User: The target is the sulfurtransferase complex subunit TusB from Candidatus Methylospira mobilis, and the binder is a nanobody.
Target sequence: MSTLHLLSQPQALEACLSRAEEGDVVLILGAGALVCRHPEKCATRINLQWRVMRDALEMHGITEARLPHSLQCIDYAAFVDLAAAASRCLSWF
Starting nanobody, the first template: QVQLQESGGGLVQPGGSLRLSCAASGSIFRIIMIGWYRQPPGKQREWVATILINGKEIYADSVKGRFAISRDNAKNTVYLQMNDLKPEDTAVYYCNAISPRSDSWGQGTQVTVSS

Predicted structure:
């Protein structure tokens, strides 16, 4: 079973991480991209699949090239594919 | 910006049915999914069901077989048909729209299942 966690606000990161299990996907969108300015927690939880929307990075002026390799930047089509593959979708805000 | 308006809540007896509506307006062209969440009295908000832009429907185990999510693209509206309602389904039901740049929440609609 795989859960897609949708992180749209930076202050919801800890709640999301408390529920996230090995192999789950954390997709960062919207204002959640602010966590990417200090991505240490993303780099620490290597048992999770980390994704961030390119649109969200652009909104907040965050340079994709400076992100850790574990935090994969994706586009709209990949988002749709992740959502279609998930058995649960949980929104964290 | 996406605005969401829920409607269709109310008081119903156990075993009854209700249909909730979530009307979306504004910048809706990038919405990937619309979901229903609920917050029971004194409890945290919990996920109920999601419909994706490609039409895939995903349900929480607690509602599978009783609830059905659907979409009318002409009206930009998502519905939650709730059948065989039980007292534990009592909650404020919220719709949520997810796009690459943001998420949006409605104001909620109260569903009360009581004899």
């Amino acid at each position: 079973m795989s859960t897609l966690h949708l992180l749209s606000q930076p202050q919801a990161l800890e709640a999301c991480l408390s529920r996230a299990e090995e192999g789950d996907v954390v997709l960062i969108l919207g204002a959640g991209a602010l966590v990417c300015r200090h991505p240490e927690k993303c780099a620490t939880r290597i048992n999770l699949q980390w994704r961030v929307m390119r649109d969200a990075l652009e909104m907040h002026g965050i340079t994709e090239a400076r992100l850790p390799h574990s935090l994969q930047c994706i586009d709209y089509a990949a988002f749709v594919d992740l959502a279609a593959a998930a058995s649960r979708c949980l929104s964290w805000f | 910006q996406v605005q969401l308006q829920e409607s269709g809540g109310g008081l119903v007896q156990p075993g009854g049915s209700l249909r909730l509506s979530c009307a979306a307006s504004g910048s809706i062209f990038r919405i990937i999914m619309i979901g229903w969440y609920r917050q029971p009295p004194g409890k945290q908000r919990e996920w109920v069901a999601t419909i994706l832009i490609n039409g895939k429907e995903i349900y929480a185990d607690s509602v599978k077989g009783r609830f059905a999510i659907s979409r009318d693209n002409a009206k930009n509206t998502v519905y939650l048909q709730m059948n065989d309602l039980k007292p534990e389904d009592t909650a404020v039901y919220y719709c949520n729209a997810i796009s690459p740049r943001s998420d949006s929440w409605g104001q909620g609609t109260q569903v009360t299942v009581s004899s």
Structures and verdicts alike are computed: binding is judged from predicted complexes and how well their interfaces score, not measured. Residues are numbered sequentially along each chain. After leucine 52 to valine, how well does this binder bind?

Model: Leu52, in CDR2, lies against the target's Ala83 and Ala84. The mutant is predicted to bind better than before, and it becomes the template. Val52 keeps Ala83 but gives up Ala84, and the binder's Arg30 loses its packing on the target's Tyr76. Perhaps the smaller side chain simply fits better beside small alanines; the contacts alone don't show a gain.

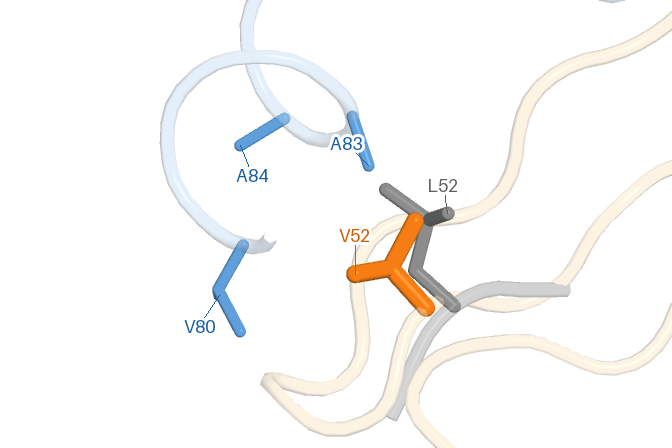
Leucine 52 to valine beside the target's Val80, Ala83 and Ala84, with the old side chain gray, the new one orange and target residues blue. Dashes in these pictures mark polar contacts in a single prediction; the text goes by what most predictions agree on, which may be fewer bonds.

User: I was wondering whether you might tell me if the proline 100 to phenylalanine change makes this binder a weaker binder of the target.

Model: Pro100, in CDR3, rests on the target's Met53, Asp55 and Tyr76. Yes, a much weaker binder is predicted, so the template stays. The model finds no trustworthy placement for Phe100, so its contacts can't be read. The larger aromatic ring may not fit where proline did.

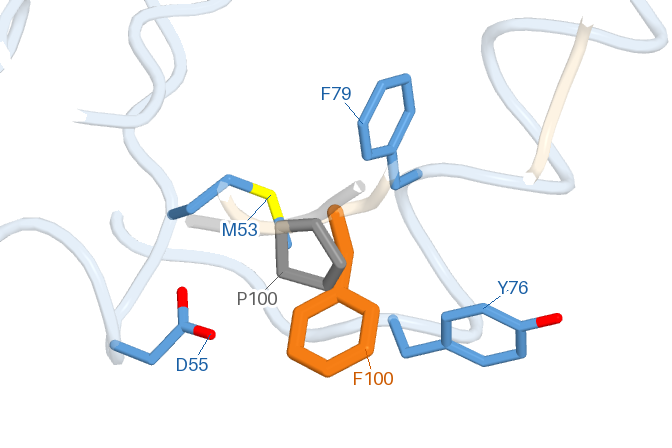
Proline 100 to phenylalanine, with the target's Met53, Asp55, Tyr76 and Phe79.

User: I would be grateful to learn whether the threonine 50 to valine variant is expected to keep, gain or lose binding to the target.

Model: Thr50, in CDR2, only grazes the target's Cys89. The mutant is expected to lose binding heavily, and the template is unchanged. The predicted complex is too uncertain to show what Val50 does. Valine is close to threonine in size but lacks its hydroxyl, which may matter; so slight a contact doesn't explain so large a loss.

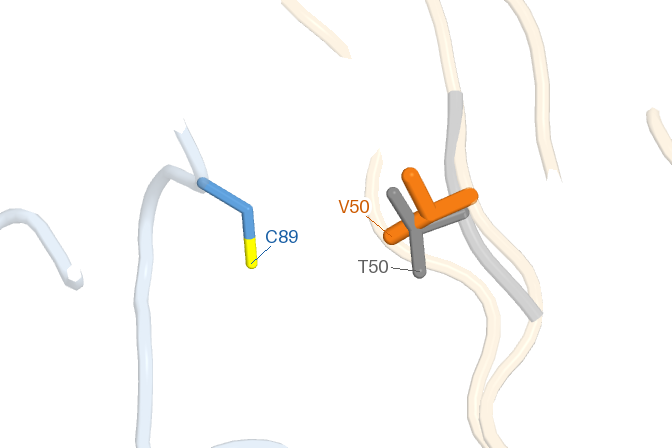
Threonine 50 to valine, near the target's Cys89.

User: Does replacing isoleucine 32 with leucine and asparagine 54 with glutamine sacrifice binding strength?

Model: Ile32, in CDR1, packs against the target's Tyr76, Phe79 and Val80, while Asn54, in CDR2, brushes Val80 and Ala84. Yes, predicted strength is sacrificed, by a wide margin, and the template stands. Neither new side chain has a reliable position. Both replacements are chemically mild, so the cause is unclear, and the pair can't be split.

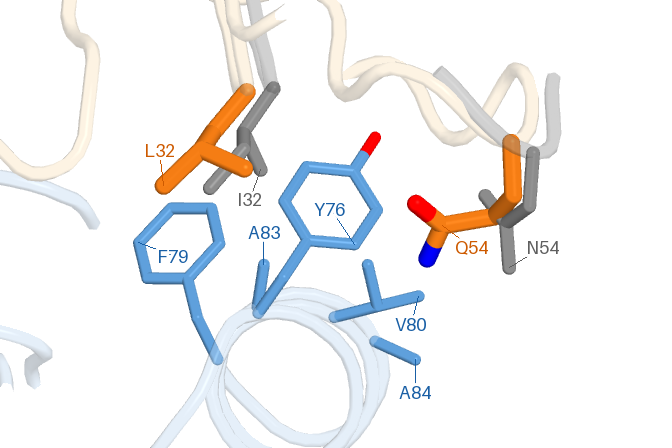
Isoleucine 32 to leucine and asparagine 54 to glutamine, by the target's Tyr76, Phe79, Val80, Ala83 and Ala84.

User: Suppose isoleucine 98 to serine and arginine 101 to tyrosine were introduced into the binder. What would happen to its binding?

Model: Both sit in CDR3. Ile98 packs on the target's Leu6 and Phe79; Arg101 lies along Asp55 and Met59 and shares a backbone-to-backbone hydrogen bond with Gly30. Probably little change in predicted binding, so the template is kept. Ser98 has only light contact with Leu6 and Phe79, but Tyr101 still covers Asp55 and Met59, which may help offset that. The binder's Asp103 also moves its hydrogen bond from the target's Ser8 to Ser91.

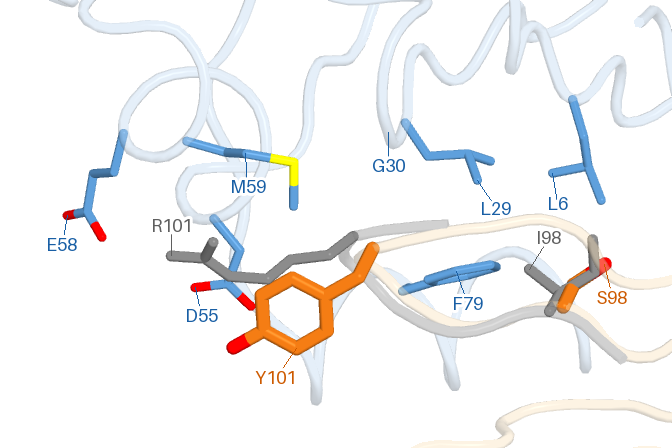
Arginine 101 to tyrosine and isoleucine 98 to serine, with target residues including Leu6, Gly30, Asp55, Met59 and Phe79.

User: True or false: with methionine 33 to phenylalanine and aspartate 103 to tyrosine, the binder no longer binds the target as well as the template.

Model: Met33, in CDR1, sits against the target's Phe79 and Ala83. Asp103, in CDR3, contacts Ser8 and hydrogen-bonds to it. True: the mutant is predicted to bind far less well, and the template holds. No dependable arrangement emerges for either new residue. Both are bulky aromatics, so crowding is a fair guess, though which one hurts can't be told here.

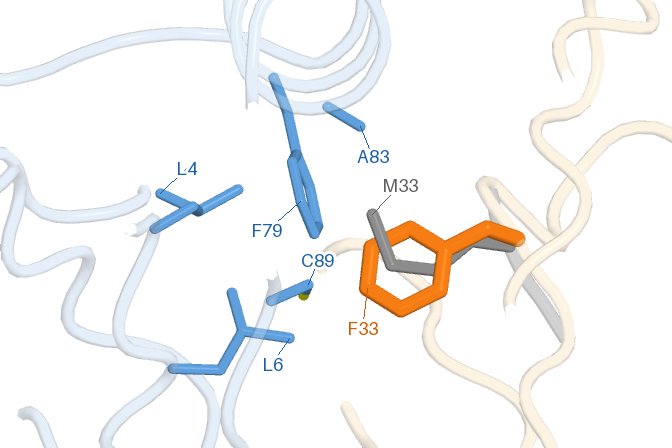
Methionine 33 to phenylalanine, with the target's Leu4, Leu6, Phe79, Ala83 and Cys89.

User: After methionine 33 to leucine and isoleucine 58 to glutamine, how well does this binder bind?

Model: Met33 touches the target's Phe79 and Ala83, and Ile58, in CDR2, packs on Ser87. Better than before, by prediction, and this double mutant becomes the template. Leu33 now meets Leu6 and Cys89. Gln58 keeps Ser87, adds Arg88, and its side chain hydrogen-bonds to the backbone of Ala83, Ala86 and Cys89. Elsewhere, the binder's Arg30 regains Tyr76, Lys56 bonds to the backbone of Ala86, and Asn96 bonds to Ser91. Glutamine's polar amide probably suits exposed backbone better than isoleucine does, but the two replacements share the credit.

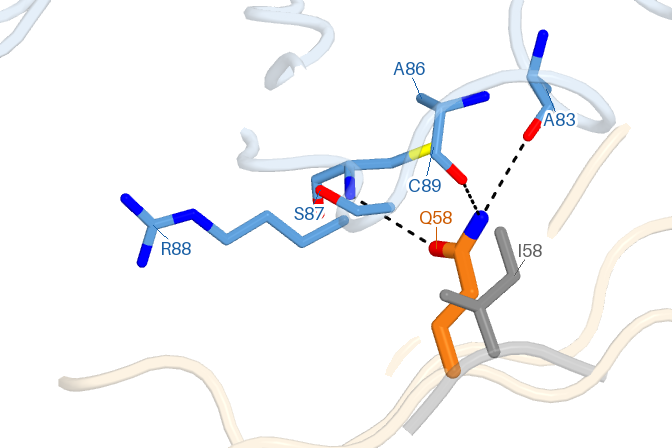
Isoleucine 58 to glutamine, beside the target's Ala83, Ala86, Ser87, Arg88 and Cys89.

User: I was wondering whether you might tell me if the isoleucine 32 to valine change makes this binder a weaker binder of the target.

Model: Ile32 packs on the target's Tyr76, Phe79 and Val80. Not weaker; much stronger, in fact, by prediction, and the mutant becomes the template. Val32 touches the same three residues, so its own contacts don't explain the gain. Nearby, the binder's Ile98 reaches the target's Leu29, and Pro100 forms a backbone-to-backbone hydrogen bond with Gly30. Possibly the slimmer side chain lets the loops settle closer.

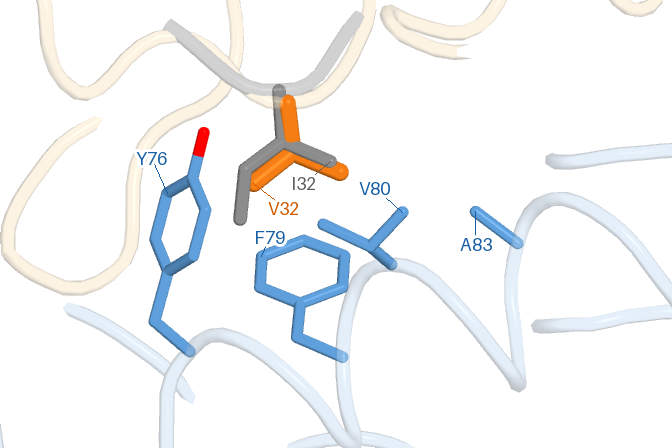
Isoleucine 32 to valine, among the target's Tyr76, Phe79, Val80 and Ala83.

User: I would be grateful to learn whether the leucine 33 to valine, glutamine 58 to glutamate variant is expected to keep, gain or lose binding to the target.

Model: Leu33 packs on the target's Leu6 and Cys89; Gln58 covers Ser87 and Arg88 and bonds to the backbone of Ala83, Ala86 and Cys89. The mutant is expected to lose binding, so the template stays. Val33 keeps its contacts and adds Phe79. Glu58 keeps Arg88 and the Cys89 backbone, but drops the rest. New hydrogen bonds from the binder's Tyr37, Thr50 and Lys56 don't rescue it. The negative charge may suit this backbone less than a neutral amide, though the pair isn't separated.

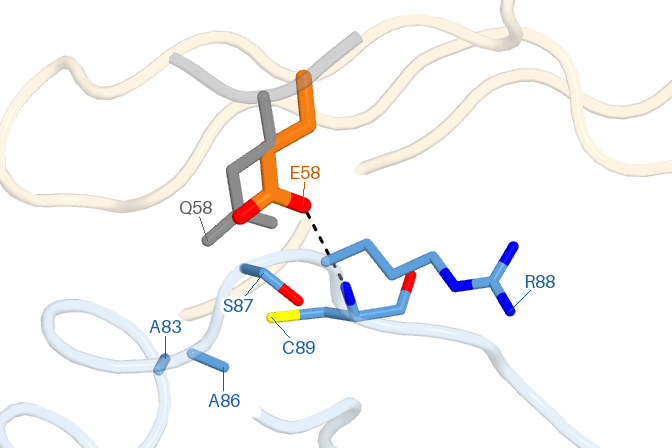
Glutamine 58 to glutamate, with the target's Ala83, Ala86, Ser87, Arg88 and Cys89.

User: Does aspartate 103 to tyrosine, on its own, sacrifice binding strength?

Model: Asp103 contacts the target's Ser8 and hydrogen-bonds to it. Yes, much predicted strength is sacrificed, and the template remains. Tyr103 actually touches more, reaching Ser8, Gln9 and Phe93 and bonding to Gln9. But the binder's Ile98 loses Leu29, and Tyr37 trades its packing on Ser91 for a hydrogen bond. The bulky ring may disturb its neighbors.

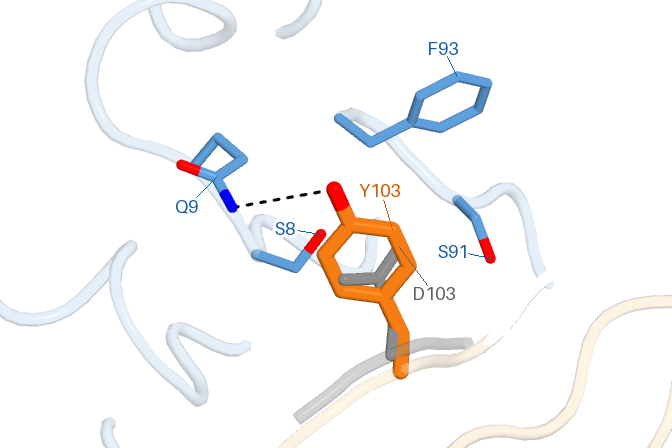
Aspartate 103 to tyrosine, near the target's Ser8, Gln9, Ser91 and Phe93.

User: Suppose phenylalanine 29 to alanine and arginine 30 to tryptophan were introduced into the binder. What would happen to its binding?

Model: Both are in CDR1. Phe29 just grazes the target's Tyr76, while Arg30 forms a salt bridge with Asp55. Probably little change at all in predicted binding; the template is kept. Ala29 still only grazes Tyr76. Trp30 gives up the salt bridge and packs on Tyr76, so an aromatic contact may be making up for the lost charge pair.

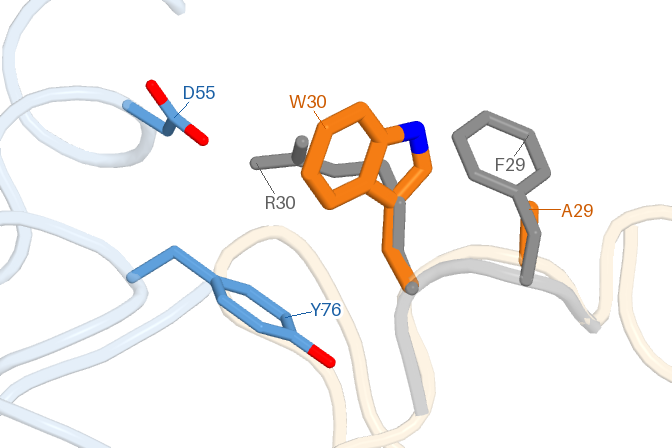
Arginine 30 to tryptophan and phenylalanine 29 to alanine, with the target's Asp55 and Tyr76.

User: True or false: with valine 32 to tryptophan and arginine 101 to asparagine, the binder no longer binds the target as well as the template.

Model: Val32 packs on the target's Tyr76, Phe79 and Val80. Arg101 lies on Asp55 and Met59, and its side chain bonds to the backbone of Asp55. True; predicted binding is far poorer, and the template stands. The model can't place either new side chain with assurance. Tryptophan is much larger than valine and may not fit, but the shorter Asn101 could also contribute.

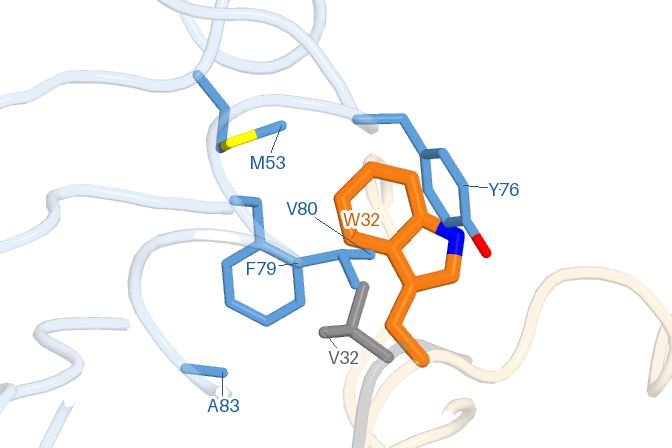
Valine 32 to tryptophan, by the target's Met53, Tyr76, Phe79, Val80 and Ala83.

User: After isoleucine 98 to arginine, how well does this binder bind?

Model: Ile98 packs on the target's Leu6, Leu29 and Phe79. Far less well than before, by prediction, so the template is unchanged. Arg98 keeps Leu29 and hydrogen-bonds to Ser8, but leaves Leu6 and Phe79. The binder's Arg30 also loses its salt bridge with Asp55, and Arg45 its contact with Phe93. A charged side chain is likely a poor match for this greasy patch.

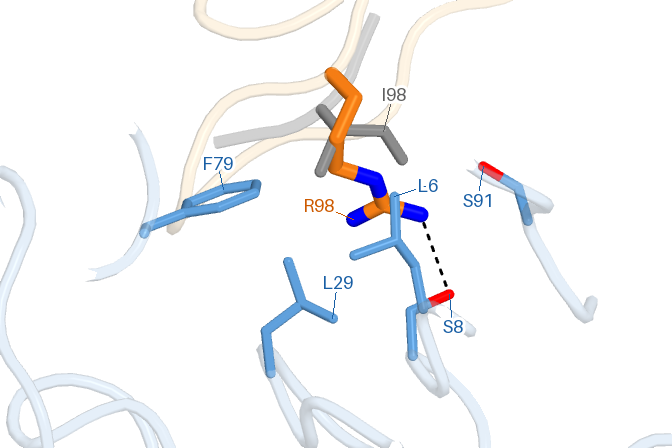
Isoleucine 98 to arginine, with the target's Leu6, Ser8, Leu29, Phe79 and Ser91.

User: I was wondering whether you might tell me if the glutamine 58 to arginine, asparagine 96 to phenylalanine change makes this binder a weaker binder of the target.

Model: Gln58 packs on the target's Ser87 and Arg88 and bonds to the backbone of Ala83, Ala86 and Cys89; Asn96, in CDR3, hydrogen-bonds to Ser91. Yes, a far weaker binder is predicted, and the template stays. Arg58 keeps Ser87 and bonds to the backbone of Ala84 and Ala86, but loses Arg88, whose like charge may repel it. Phe96 can't replace the polar bond and merely skims Ser91. The two effects aren't separable.

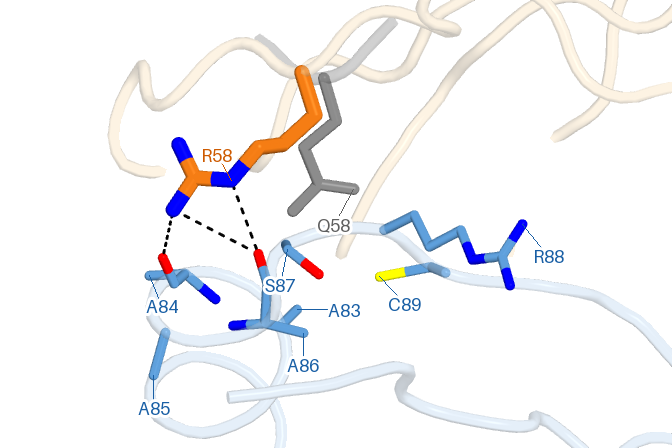
Glutamine 58 to arginine, near the target's Ala83 to Cys89.

User: I would be grateful to learn whether the isoleucine 31 to alanine, proline 100 to alanine variant is expected to keep, gain or lose binding to the target.

Model: Ile31, in CDR1, lightly touches the target's Tyr76. Pro100 packs on Met53, Asp55 and Tyr76 and shares a backbone hydrogen bond with Gly30. The mutant is expected to lose binding badly; the template holds. Ala31 has no lasting contact, and Ala100 makes only faint ones. The binder's Arg30 loses its salt bridge too. Small alanines probably leave too little surface to pack, though the shares are unknown.

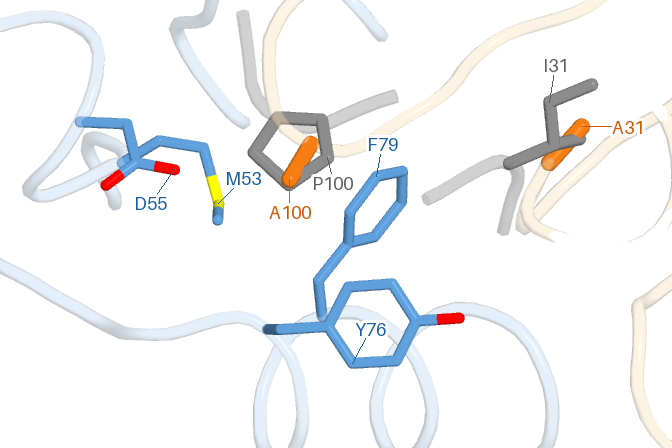
Proline 100 to alanine and isoleucine 31 to alanine, with the target's Met53, Asp55, Tyr76 and Phe79.

User: Does arginine 30 to leucine sacrifice binding strength?

Model: Arg30 forms a salt bridge with the target's Asp55. No, predicted strength is about the same, and the template is kept. Leu30 packs on Tyr76 instead, a greasy contact that may compensate for the missing charge pair.

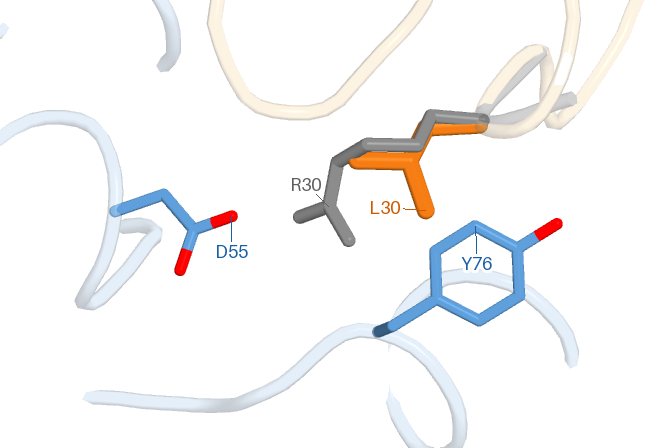
Arginine 30 to leucine, beside the target's Asp55 and Tyr76.

User: Suppose isoleucine 98 to valine and aspartate 103 to alanine were introduced into the binder. What would happen to its binding?

Model: Ile98 packs on the target's Leu6, Leu29 and Phe79; Asp103 contacts and hydrogen-bonds to Ser8. Predicted binding would likely improve, and this mutant becomes the template. Val98 holds all three contacts. Ala103 drops the hydrogen bond and only skims Ser8, Leu29 and Ser91, while the binder's Tyr37 gains a bond to the backbone of Cys89. The small, uncharged pair may sit more easily here, but neither replacement can claim the gain alone.

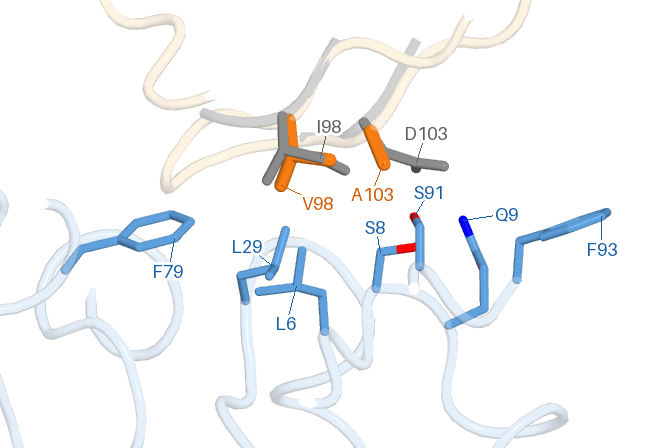
Isoleucine 98 to valine and aspartate 103 to alanine, with target residues including Leu6, Ser8, Leu29, Phe79 and Ser91.

User: True or false: with valine 32 to glutamine and serine 99 to glutamate, the binder no longer binds the target as well as the template.

Model: Val32 packs on the target's Tyr76, Phe79 and Val80, and Ser99, in CDR3, brushes Leu29 and Phe79. True, it is predicted to bind much less well, and the template stays. The modelled interface is too unsure to give new contacts. A polar and a charged side chain both face largely greasy neighbors, a plausible but unseparated cause.

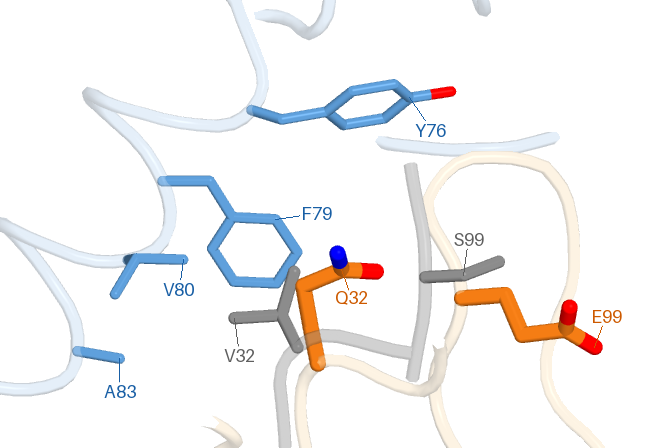
Valine 32 to glutamine and serine 99 to glutamate, with the target's Tyr76, Phe79, Val80 and Ala83.

User: After isoleucine 31 to leucine and leucine 33 to asparagine, how well does this binder bind?

Model: Ile31 makes a hydrogen bond from its backbone to the target's Tyr76, and Leu33 packs on Leu6 and Cys89. Far less well than before, by prediction; the template is retained. Leu31 loses that bond and just grazes Tyr76, while Asn33 has only weak contact with Leu6, Phe79, Ala83 and Cys89. Polar asparagine is probably ill suited to that greasy spot, though Leu31 may share the blame.

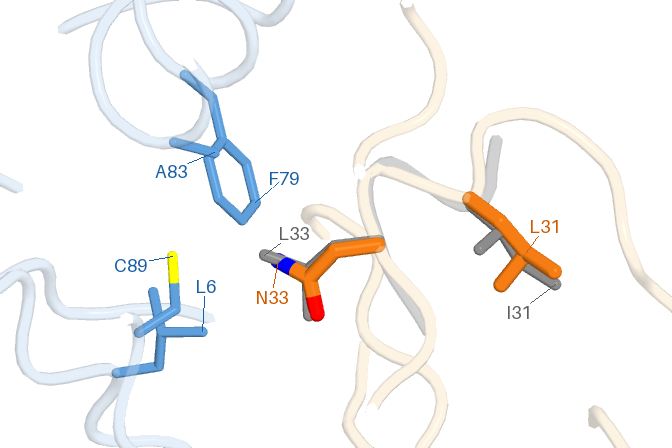
Leucine 33 to asparagine and isoleucine 31 to leucine, near the target's Leu6, Phe79, Ala83 and Cys89.

User: Which design is best overall, and what does this target want from a binder?

Model: The best is the template carrying Val32, Leu33, Val52, Gln58, Val98 and Ala103, predicted to bind far better than the starting nanobody.
Final nanobody sequence: QVQLQESGGGLVQPGGSLRLSCAASGSIFRIVLIGWYRQPPGKQREWVATIVINGKEQYADSVKGRFAISRDNAKNTVYLQMNDLKPEDTAVYYCNAVSPRSASWGQGTQVTVSS

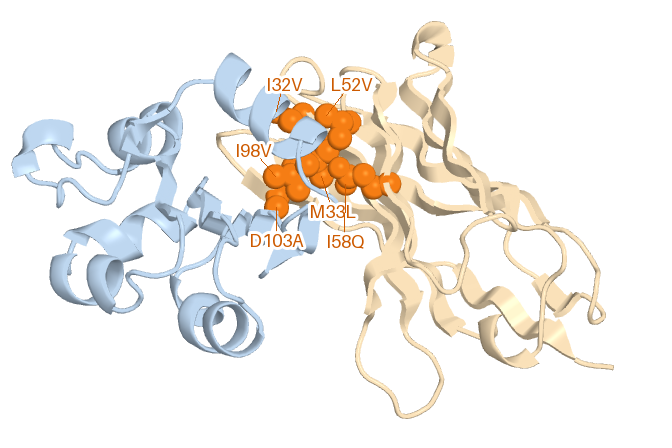
The whole final complex, target pale blue and binder pale orange, with the side chains that differ from the start as orange spheres.

The predictions favor compact, greasy side chains at the center. Position 32 wants valine against the target's Tyr76, Phe79 and Val80; leucine, tryptophan and glutamine all fail there, though each came with a partner. Position 33 does best with leucine on Leu6 and Cys89. Position 98 suits valine or isoleucine and rejects arginine; serine passed once, alongside Tyr101. At 52, valine beats leucine.

Around that center, polar groups help where they meet backbone or serine. Gln58 serves the backbone of Ala83 and Ala86, and Asn96 bonds to Ser91; charged replacements at 58 did worse, always in pairs. Thr50 is best left alone, for reasons the contacts don't reveal. Pro100 should stay, since phenylalanine fails alone and alanine fails in a pair. At 103, avoid tyrosine; small alanine is acceptable, and the bond to Ser8 looks dispensable.

Position 30 is forgiving: arginine pairs with Asp55, while leucine, or tryptophan alongside Ala29, does about as well on Tyr76. Arg45 and Trp105 on Phe93, and Trp47 on Arg88 and Leu90, complete the modelled interface, but no replacement tests them.